A helical minibinder against a Streptomyces anti-sigma factor antagonist

The starting design was a 75-residue minibinder that lay with its first and third helices against a largely helical face of an anti-sigma factor antagonist from an unclassified Streptomyces. All structures and binding effects described here, however plausible, were computed rather than measured.

Target sequence, possibly one domain of the protein: MSRSTVDGVDVVSPRGEIDHDTGRLFRAALEATDGWGGGRMVVDLSEVTFMDSTGVNVLVTAHHAALAGGGRLRLAVPRGPVLRVLELVGLDGVIAICPTVEEALAD

Starting binder: SEKRERNYRVVARKVKAFRKLLKGGSDAEDYEELLKEMEEYLDENAGEDMDDESKKIIYLIIDILKEMIEELKKQ

Computed backbone of the complex, before any changes:
Amino acid sequence: MSRSTVDGVDVVSPRGEIDHDTGRLFRAALEATDGWGGGRMVVDLSEVTFMDSTGVNVLVTAHHAALAGGGRLRLAVPRGPVLRVLELVGLDGVIAICPTVEEALAD
Amino acid sequence: SEKRERNYRVVARKVKAFRKLLKGGSDAEDYEELLKEMEEYLDENAGEDMDDESKKIIYLIIDILKEMIEELKKQ
Repeated sequence: MSRSTVDGVDVVSPRGEIDHDTGRLFRAALEATDGWGGGRMVVDLSEVTFMDSTGVNVLVTAHHAALAGGGRLRLAVPRGPVLRVLELVGLDGVIAICPTVEEALAD
Repeated sequence: SEKRERNYRVVARKVKAFRKLLKGGSDAEDYEELLKEMEEYLDENAGEDMDDESKKIIYLIIDILKEMIEELKKQ
């Protein structure tokens, strides 16, 4: 799990599985206040190998928090199983999903 | 079959309803209402008439709704 800022956009890069056991770490990373958590954020999913309902719930909560603060959240590079979960539940129509981190960073 | 085609369309509408709730402004009662509808649909149609992918979609959304409701109740 890593977090950085690129051109005024917070980038959170989880790795491995996001599920019931790891969801608190993922939620905490998206809610961290050492940068501005309600601003522009990208979640880079390129190294995430699995996501269940807990991961989706964390993403939805972060999306709503970003909107409430006048910011936005975008997802980048979800792979096979993760992309499938997002598509199955229709989250791709709610949160922007980008094929590259560069696209997700763009204004 | 006609029943499988109806189930596909109904599941698609429930995903659309779920997506609409996620887009904004929804409270715990809105999520609870959809959860109830989805559990009832699953209970009535989970037999041989619903394909495995439709079942996976419904179960996944039910799990998400339950978790969202629990989070909202803690506040």

On the binder's first helix, Arg19, Leu22 and Lys23 gathered around target Val94, and Leu22 also touched target Val60 and hydrogen-bonded through its backbone to His64. On the third helix, Ile57, Leu60, Ile61, Ile64 and Met68 covered a strip formed by target Ser53, Val56, Val60, Leu88 and Val89. Binder Glu53 made a salt bridge with target Arg84, and binder Glu67 hydrogen-bonded to target Ser53 and Thr54. Each variant introduced binder mutations into the working design, the best so far, and was compared with it.

(1) With p.Phe18Leu and p.Gly25Pro, predicted affinity increased greatly. Leu18, like the phenylalanine, only grazed target Val89, but Pro25 rested against target His64, where glycine had made no lasting contact. Binder residues 23 and 24 gained backbone hydrogen bonds to target His63 and His64, and Val15 reached target Val89, while Glu53 and Ile61 lost packing contacts. Proline restricts the backbone and may have steadied the loop, though neither mutation was tested alone. This variant became the working design.

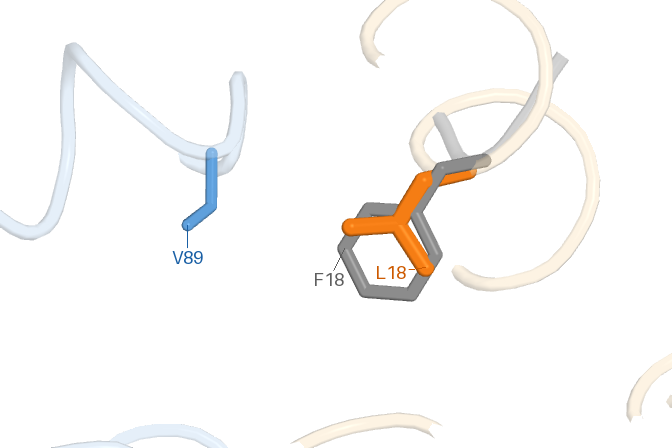
The p.Phe18Leu mutation beside target Val89, with the old side chain gray, the new one orange and target residues blue. The close-ups each come from a single predicted structure, whose polar contacts are dashed; the text goes by what most predictions agree on, which may be fewer bonds.

(2) The pair p.Lys56Leu and p.Glu67His caused a large decrease in predicted affinity. Leu56 removed a positive charge near target Arg84 and packed against Leu88. His67 exchanged the glutamate's hydrogen bonds to target Ser53 and Thr54 for bonds to Asn57 and Thr61, while binder Asp63 took up Ser53. However, binder residues 23 to 25 lost their hold on the two target histidines, which may have outweighed these local gains.

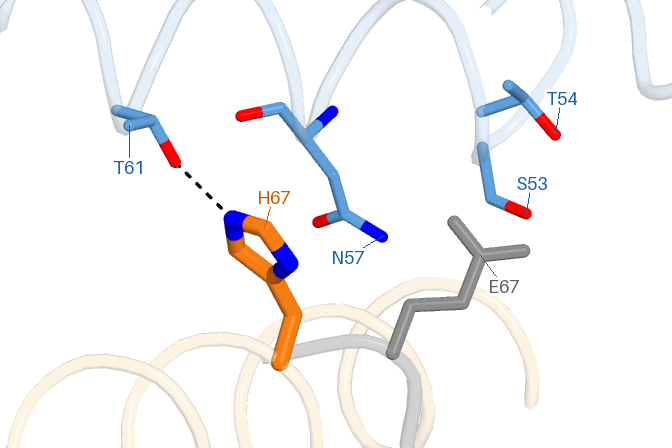
The p.Glu67His mutation with target Ser53, Thr54, Asn57 and Thr61.

(3) Combining p.Lys23Gln with p.Gly24Pro decreased predicted affinity. Both positions kept their backbone hydrogen bonds to target His63 and His64, and Gln23 added packing against target Val94, so the contacts did not explain the loss. A second proline directly before Pro25 may have strained the loop.

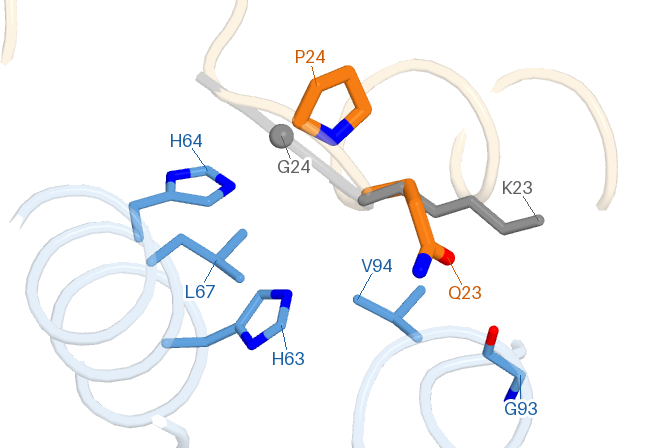
The p.Lys23Gln and p.Gly24Pro mutations near target His63, His64, Leu67, Gly93 and Val94.

(4) After p.Leu18Met and p.Met68Phe, predicted affinity decreased sharply. Met18 still only brushed target Val89, and Phe68 met the same target Asn57 and Val60 as the methionine had. Binder Arg19 gained a salt bridge to target Asp92, but Lys23 lost its backbone bond to target His63. A rigid ring may have fitted less well than flexible methionine, although the change at 18 could also have contributed.

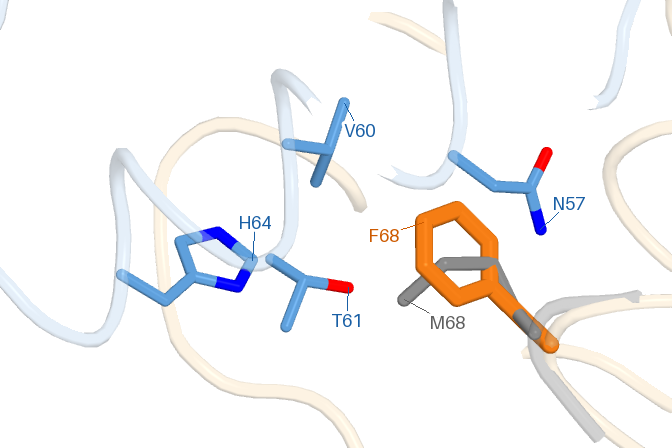
The p.Met68Phe mutation facing target Asn57, Val60, Thr61 and His64.

(5) The mutations p.Gly24Thr and p.Glu67Leu increased predicted affinity. Thr24 gave up the backbone bond to target His64 and made only glancing contact. Binder Leu67 replaced the glutamate's hydrogen bonds with packing against target Ser53 and Asn57, while binder Ile64 and Met68 lost contact with Asn57. Taking a carboxylate out of water is costly, so leucine may have covered this patch more cheaply despite forming no side-chain hydrogen bonds. Both mutations were carried forward, their separate effects unknown.

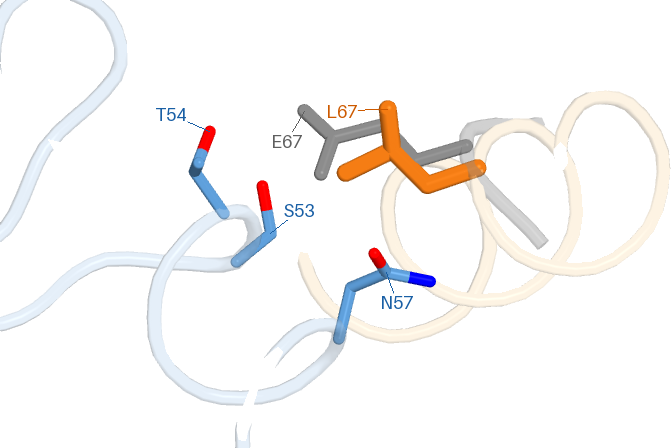
The p.Glu67Leu mutation with target Ser53, Thr54 and Asn57.

(6) A variant with p.Arg19Glu, p.Pro25Tyr and p.Ile64Arg showed a large decrease in predicted affinity, and the complex could not be modelled reliably. The original residues had packed against target Gly93 and Val94, against His64, and against Ser53, Val56 and Val89, respectively. Placing a charged arginine among valines was a plausible cause, but any of the three mutations could have contributed.

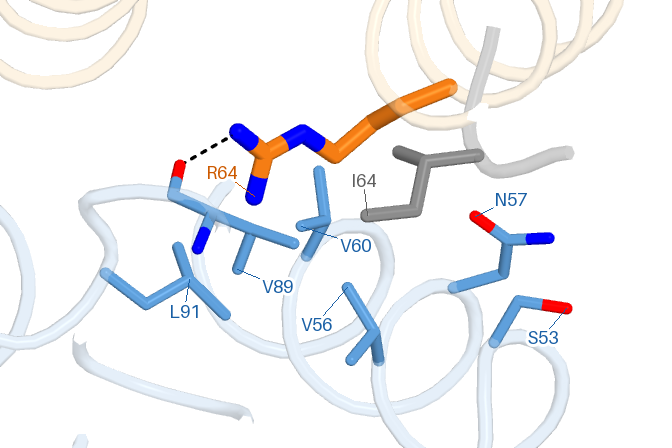
The p.Ile64Arg mutation with target Ser53, Val56, Asn57, Val60, Val89 and Leu91.

(7) With p.Arg19Gln and p.Lys23Leu, predicted affinity was essentially unchanged. Gln19 shifted from target Gly93 to Gly90, hydrogen-bonding to its backbone while staying against Val94. Leu23 kept the backbone bond to target His63 and traded a bond to the Gly93 backbone for packing on Val94. The exchanges may have balanced, and the working design stayed as it was.

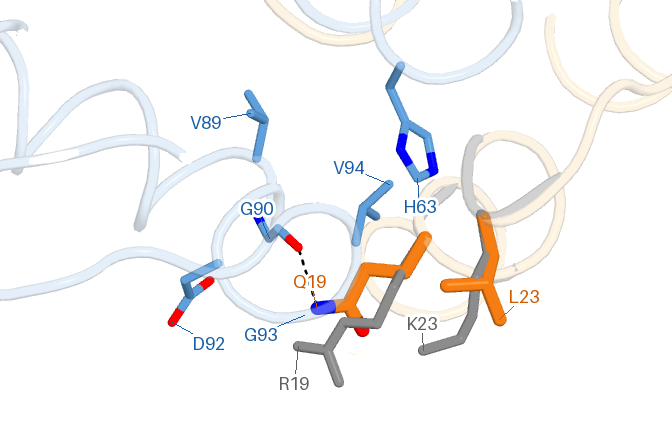
The p.Lys23Leu and p.Arg19Gln mutations near target His63, Val89, Gly90, Asp92, Gly93 and Val94.

(8) Introducing p.Leu22Gly and p.Glu53Asp decreased predicted affinity steeply and left the binder's placement uncertain. Leu22 had spanned target Val60 and Val94, and Glu53 had paired with target Arg84. Aspartate preserved the charge, whereas glycine removed the whole hydrophobic side chain and tends to destabilize helices, making it the likelier cause.

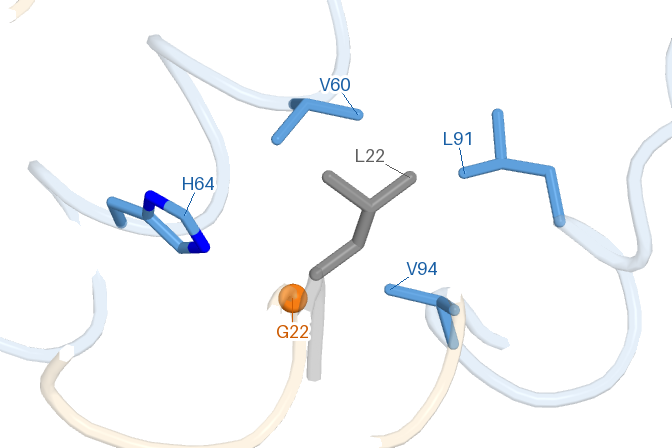
The p.Leu22Gly mutation, laid onto the earlier design's pose, with target Val60, His64, Leu91 and Val94.

(9) For p.Pro25Tyr with p.Leu60Tyr, the result was a large decrease in predicted affinity. Tyr25 still lay against target His64, and Tyr60 added target Val85 to the leucine's contact with Val89. Binder Arg19 and Glu71 gained contacts too, but the backbone bond from Lys23 to target His63 disappeared. Loss of the proline's rigidity or crowding by the larger ring at 60 may have been responsible.

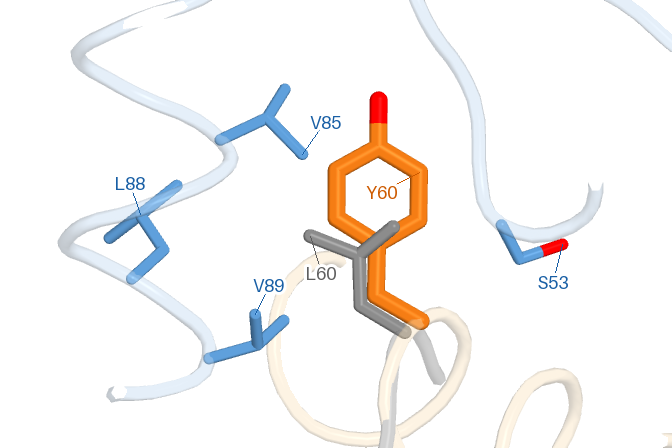
The p.Leu60Tyr mutation with target Ser53, Val85, Leu88 and Val89.

(10) When p.Lys23His accompanied p.Leu60Val, predicted affinity again decreased greatly. His23 retained the backbone bond to target His63 but lost the bond to Gly93. Binder Val60 still touched target Val89, yet the salt bridge from binder Glu53 to target Arg84 was gone. Valine is shorter than leucine and less suited to helices, so it may have seated this stretch poorly.

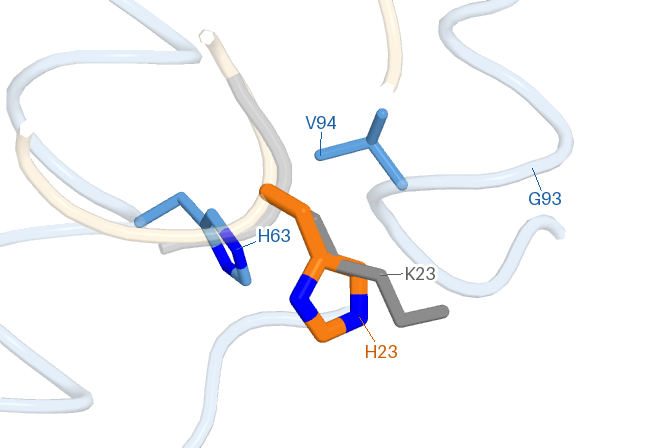
The p.Lys23His mutation beside target His63, Gly93 and Val94.

(11) Together, p.Leu60Tyr, p.Leu67Val and p.Glu71Asp brought a large decrease in predicted affinity. Tyr60 now hydrogen-bonded to the backbone of target Met51, Asp52 and Ser53 and packed more widely than leucine. Asp71 kept the glutamate's salt bridge to target Arg27 and added a bond to Asn57. Against this, Val67 no longer reached target Ser53, and the bridge to target Arg84 was lost. As in variants 9 and 10, leucine's shape at 60 may have mattered more than extra contacts.

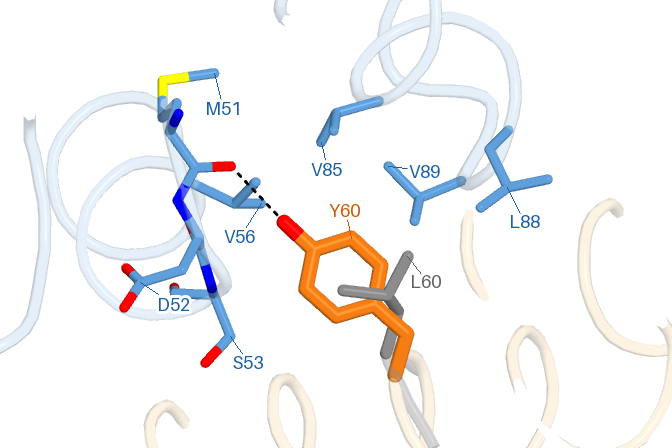
The p.Leu60Tyr mutation with target Met51, Asp52, Ser53, Val56, Val85, Leu88 and Val89.

(12) The combination of p.Arg19Thr and p.Lys23Tyr left predicted affinity about level, and was not adopted. Thr19 packed against target Gly90 in place of Gly93 and stayed on Val94. Tyr23 lost the bond to target Gly93 but kept the one to His63. Because that bond used the binder's backbone, very different side chains could apparently support it.

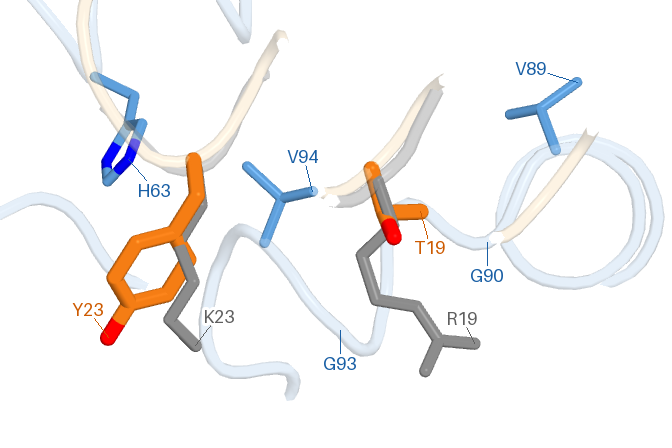
The p.Lys23Tyr and p.Arg19Thr mutations near target His63, Val89, Gly90, Gly93 and Val94.

(13) With p.Arg19Gln, p.Lys56Arg and p.Ile61Ser, predicted affinity increased. Gln19 again bonded to the backbone of target Gly90 and packed against Gly90 and Val94. Arg56 lay on target Leu88 as the lysine had, and binder Glu53 regained contact there. Ser61 just grazed target Val89, replacing an isoleucine that no longer made steady contact. Since Gln19 had brought no net gain in variant 7, its new bond could not be given the credit. All three mutations entered the working design.

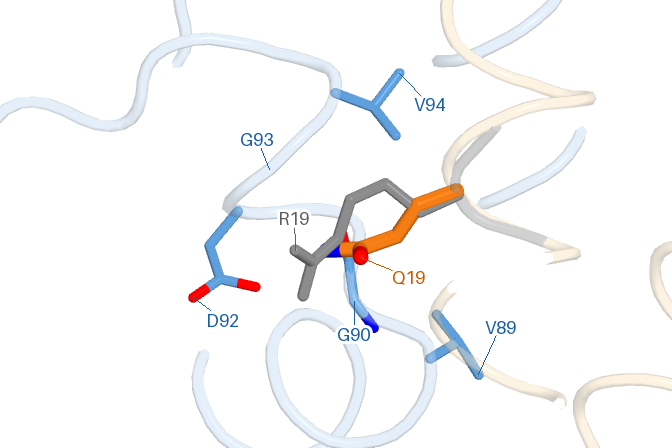
The p.Arg19Gln mutation with target Val89, Gly90, Asp92, Gly93 and Val94.

(14) The mutations p.Gln19Glu and p.Leu22Gln decreased predicted affinity severely, and no dependable arrangement of the complex emerged. Glutamate lacked the amide with which Gln19 could donate a bond to the target Gly90 backbone, and brought negative charge near target Asp92. Gln22 put a polar group where leucine had met target Val60 and Val94. Either could have been disruptive, echoing variants 6 and 8.

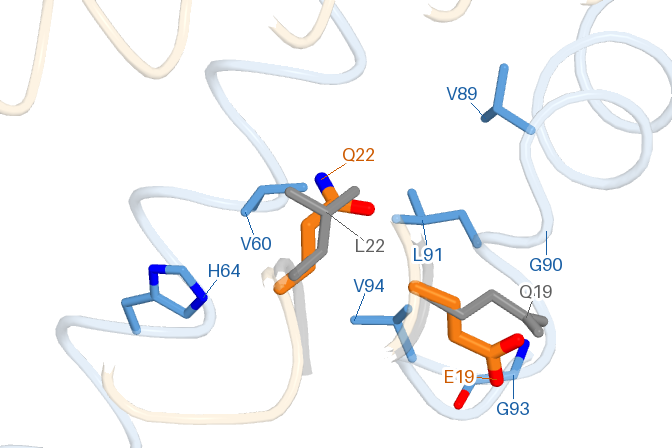
The p.Gln19Glu and p.Leu22Gln mutations, laid onto the earlier design's pose, with target Val60, His64, Val89, Gly90, Leu91, Gly93 and Val94.

(15) After p.Glu53Asp and p.Ile64Leu, predicted affinity hardly moved, and the working design stood. Asp53 kept the salt bridge to target Arg84 but lost Leu88. Leu64 stayed on target Val56 and exchanged Ser53 and Val89 for Asn57, while binder Leu18 packed against Val89 and Glu71 bonded to target Thr61. The tolerance of aspartate here pointed to glycine as the main problem in variant 8.

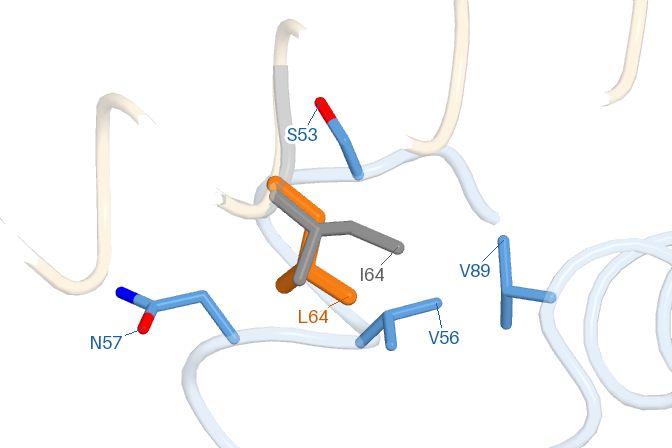
The p.Ile64Leu mutation with target Ser53, Val56, Asn57 and Val89.

(16) Pairing p.Tyr59Asp with p.Ile64Leu made no appreciable difference to predicted affinity, and neither was kept. Position 59 had no lasting target contact before or after. Leu64 again packed against target Val56 and Asn57, with binder Leu18 on target Val89 and Lys23 now on Val94. Position 64 seemed to accept either aliphatic isomer, perhaps because Leu18 covered what was vacated.

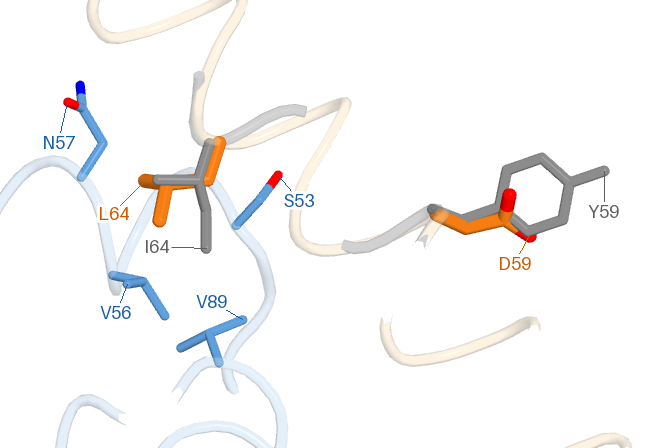
The p.Ile64Leu and p.Tyr59Asp mutations, shown with target Ser53, Val56, Asn57 and Val89.

(17) With p.Lys23Gln and p.Asp63Asn, predicted affinity held steady, and the variant was set aside. Gln23 kept the backbone bond to target His63 and added a bond to the Gly93 backbone and packing on Val94. Asn63, like aspartate, scarcely reached target Ser53. Glutamine's apparent harmlessness suggested that Pro24 had caused the loss in variant 3.

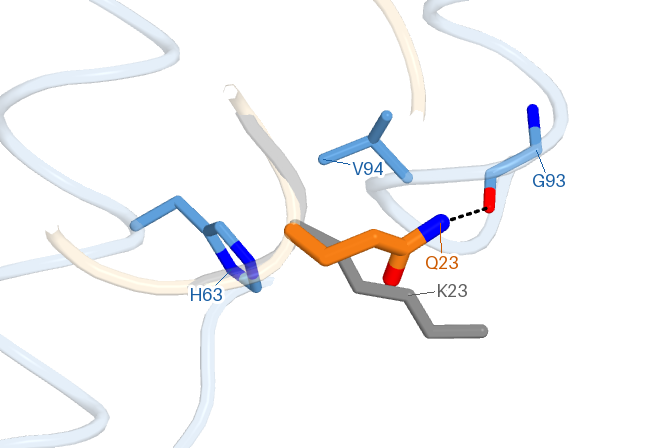
The p.Lys23Gln mutation beside target His63, Gly93 and Val94.

(18) The pair p.Gln19Ile and p.Leu67Phe decreased predicted affinity. Ile19 packed against target Gly90, Gly93 and Val94 but lost the hydrogen bond to Gly90. Phe67 kept only target Asn57, and binder Ile64 also lost target Ser53. Thr19 had been tolerated without that hydrogen bond, so poorer coverage of Ser53 was a plausible explanation, though the mutations were not separated.

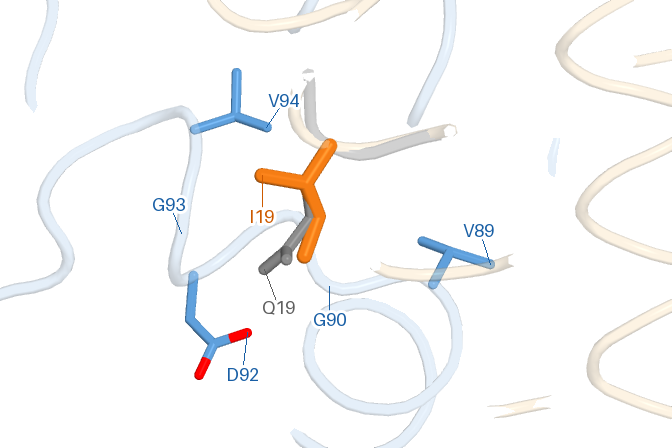
The p.Gln19Ile mutation with target Val89, Gly90, Asp92, Gly93 and Val94.

Variant 13 was the best design overall, with a confidently modelled interface and a large increase in predicted affinity over the start. It carried p.Phe18Leu, p.Arg19Gln, p.Gly24Thr, p.Gly25Pro, p.Lys56Arg, p.Ile61Ser and p.Glu67Leu.

Final binder: SEKRERNYRVVARKVKALQKLLKTPSDAEDYEELLKEMEEYLDENAGEDMDDESKRIIYLSIDILKLMIEELKKQ

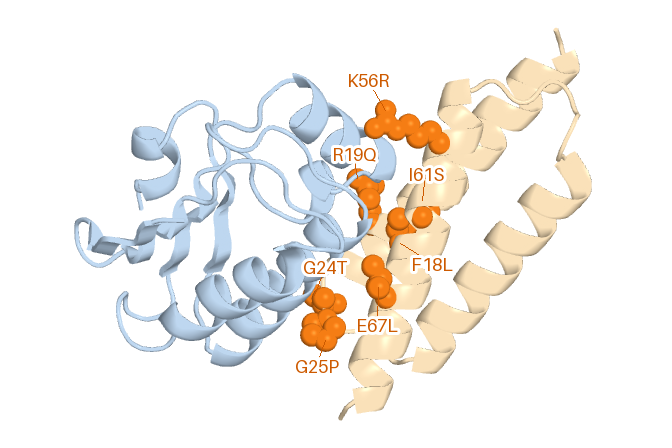
The final complex, with the target pale blue, the binder pale orange and side chains that differ from the start as orange spheres.

The predictions favored a binder with a closely fitted aliphatic core: Leu22 against target Val60 and Val94, Leu60 against target Leu88 and Val89, isoleucine or leucine at 64 against target Val56, and Met68 against target Val60. They also favored leucine at 67 over target Ser53 and Asn57, and a loop with Pro25 on target His64, preceded by a backbone bond from residue 23 to target His63. Acidic residues at binder positions 53 and 71 met target Arg84 and Arg27 at the edges. Position 19 accepted glutamine, arginine or threonine, and position 23 tolerated varied side chains.

Because the mutations came in groups, the cautions were inferences. The predictions argued against glycine or a polar residue at binder position 22, glutamate at 19, arginine at 64, proline at 24 and tyrosine at 25, and against aromatic rings at 60, 67 or 68 or the shorter valine at 60 or 67. Added contacts offered little when they came with a poorer fit in the core or a loosened hold on the target's histidines.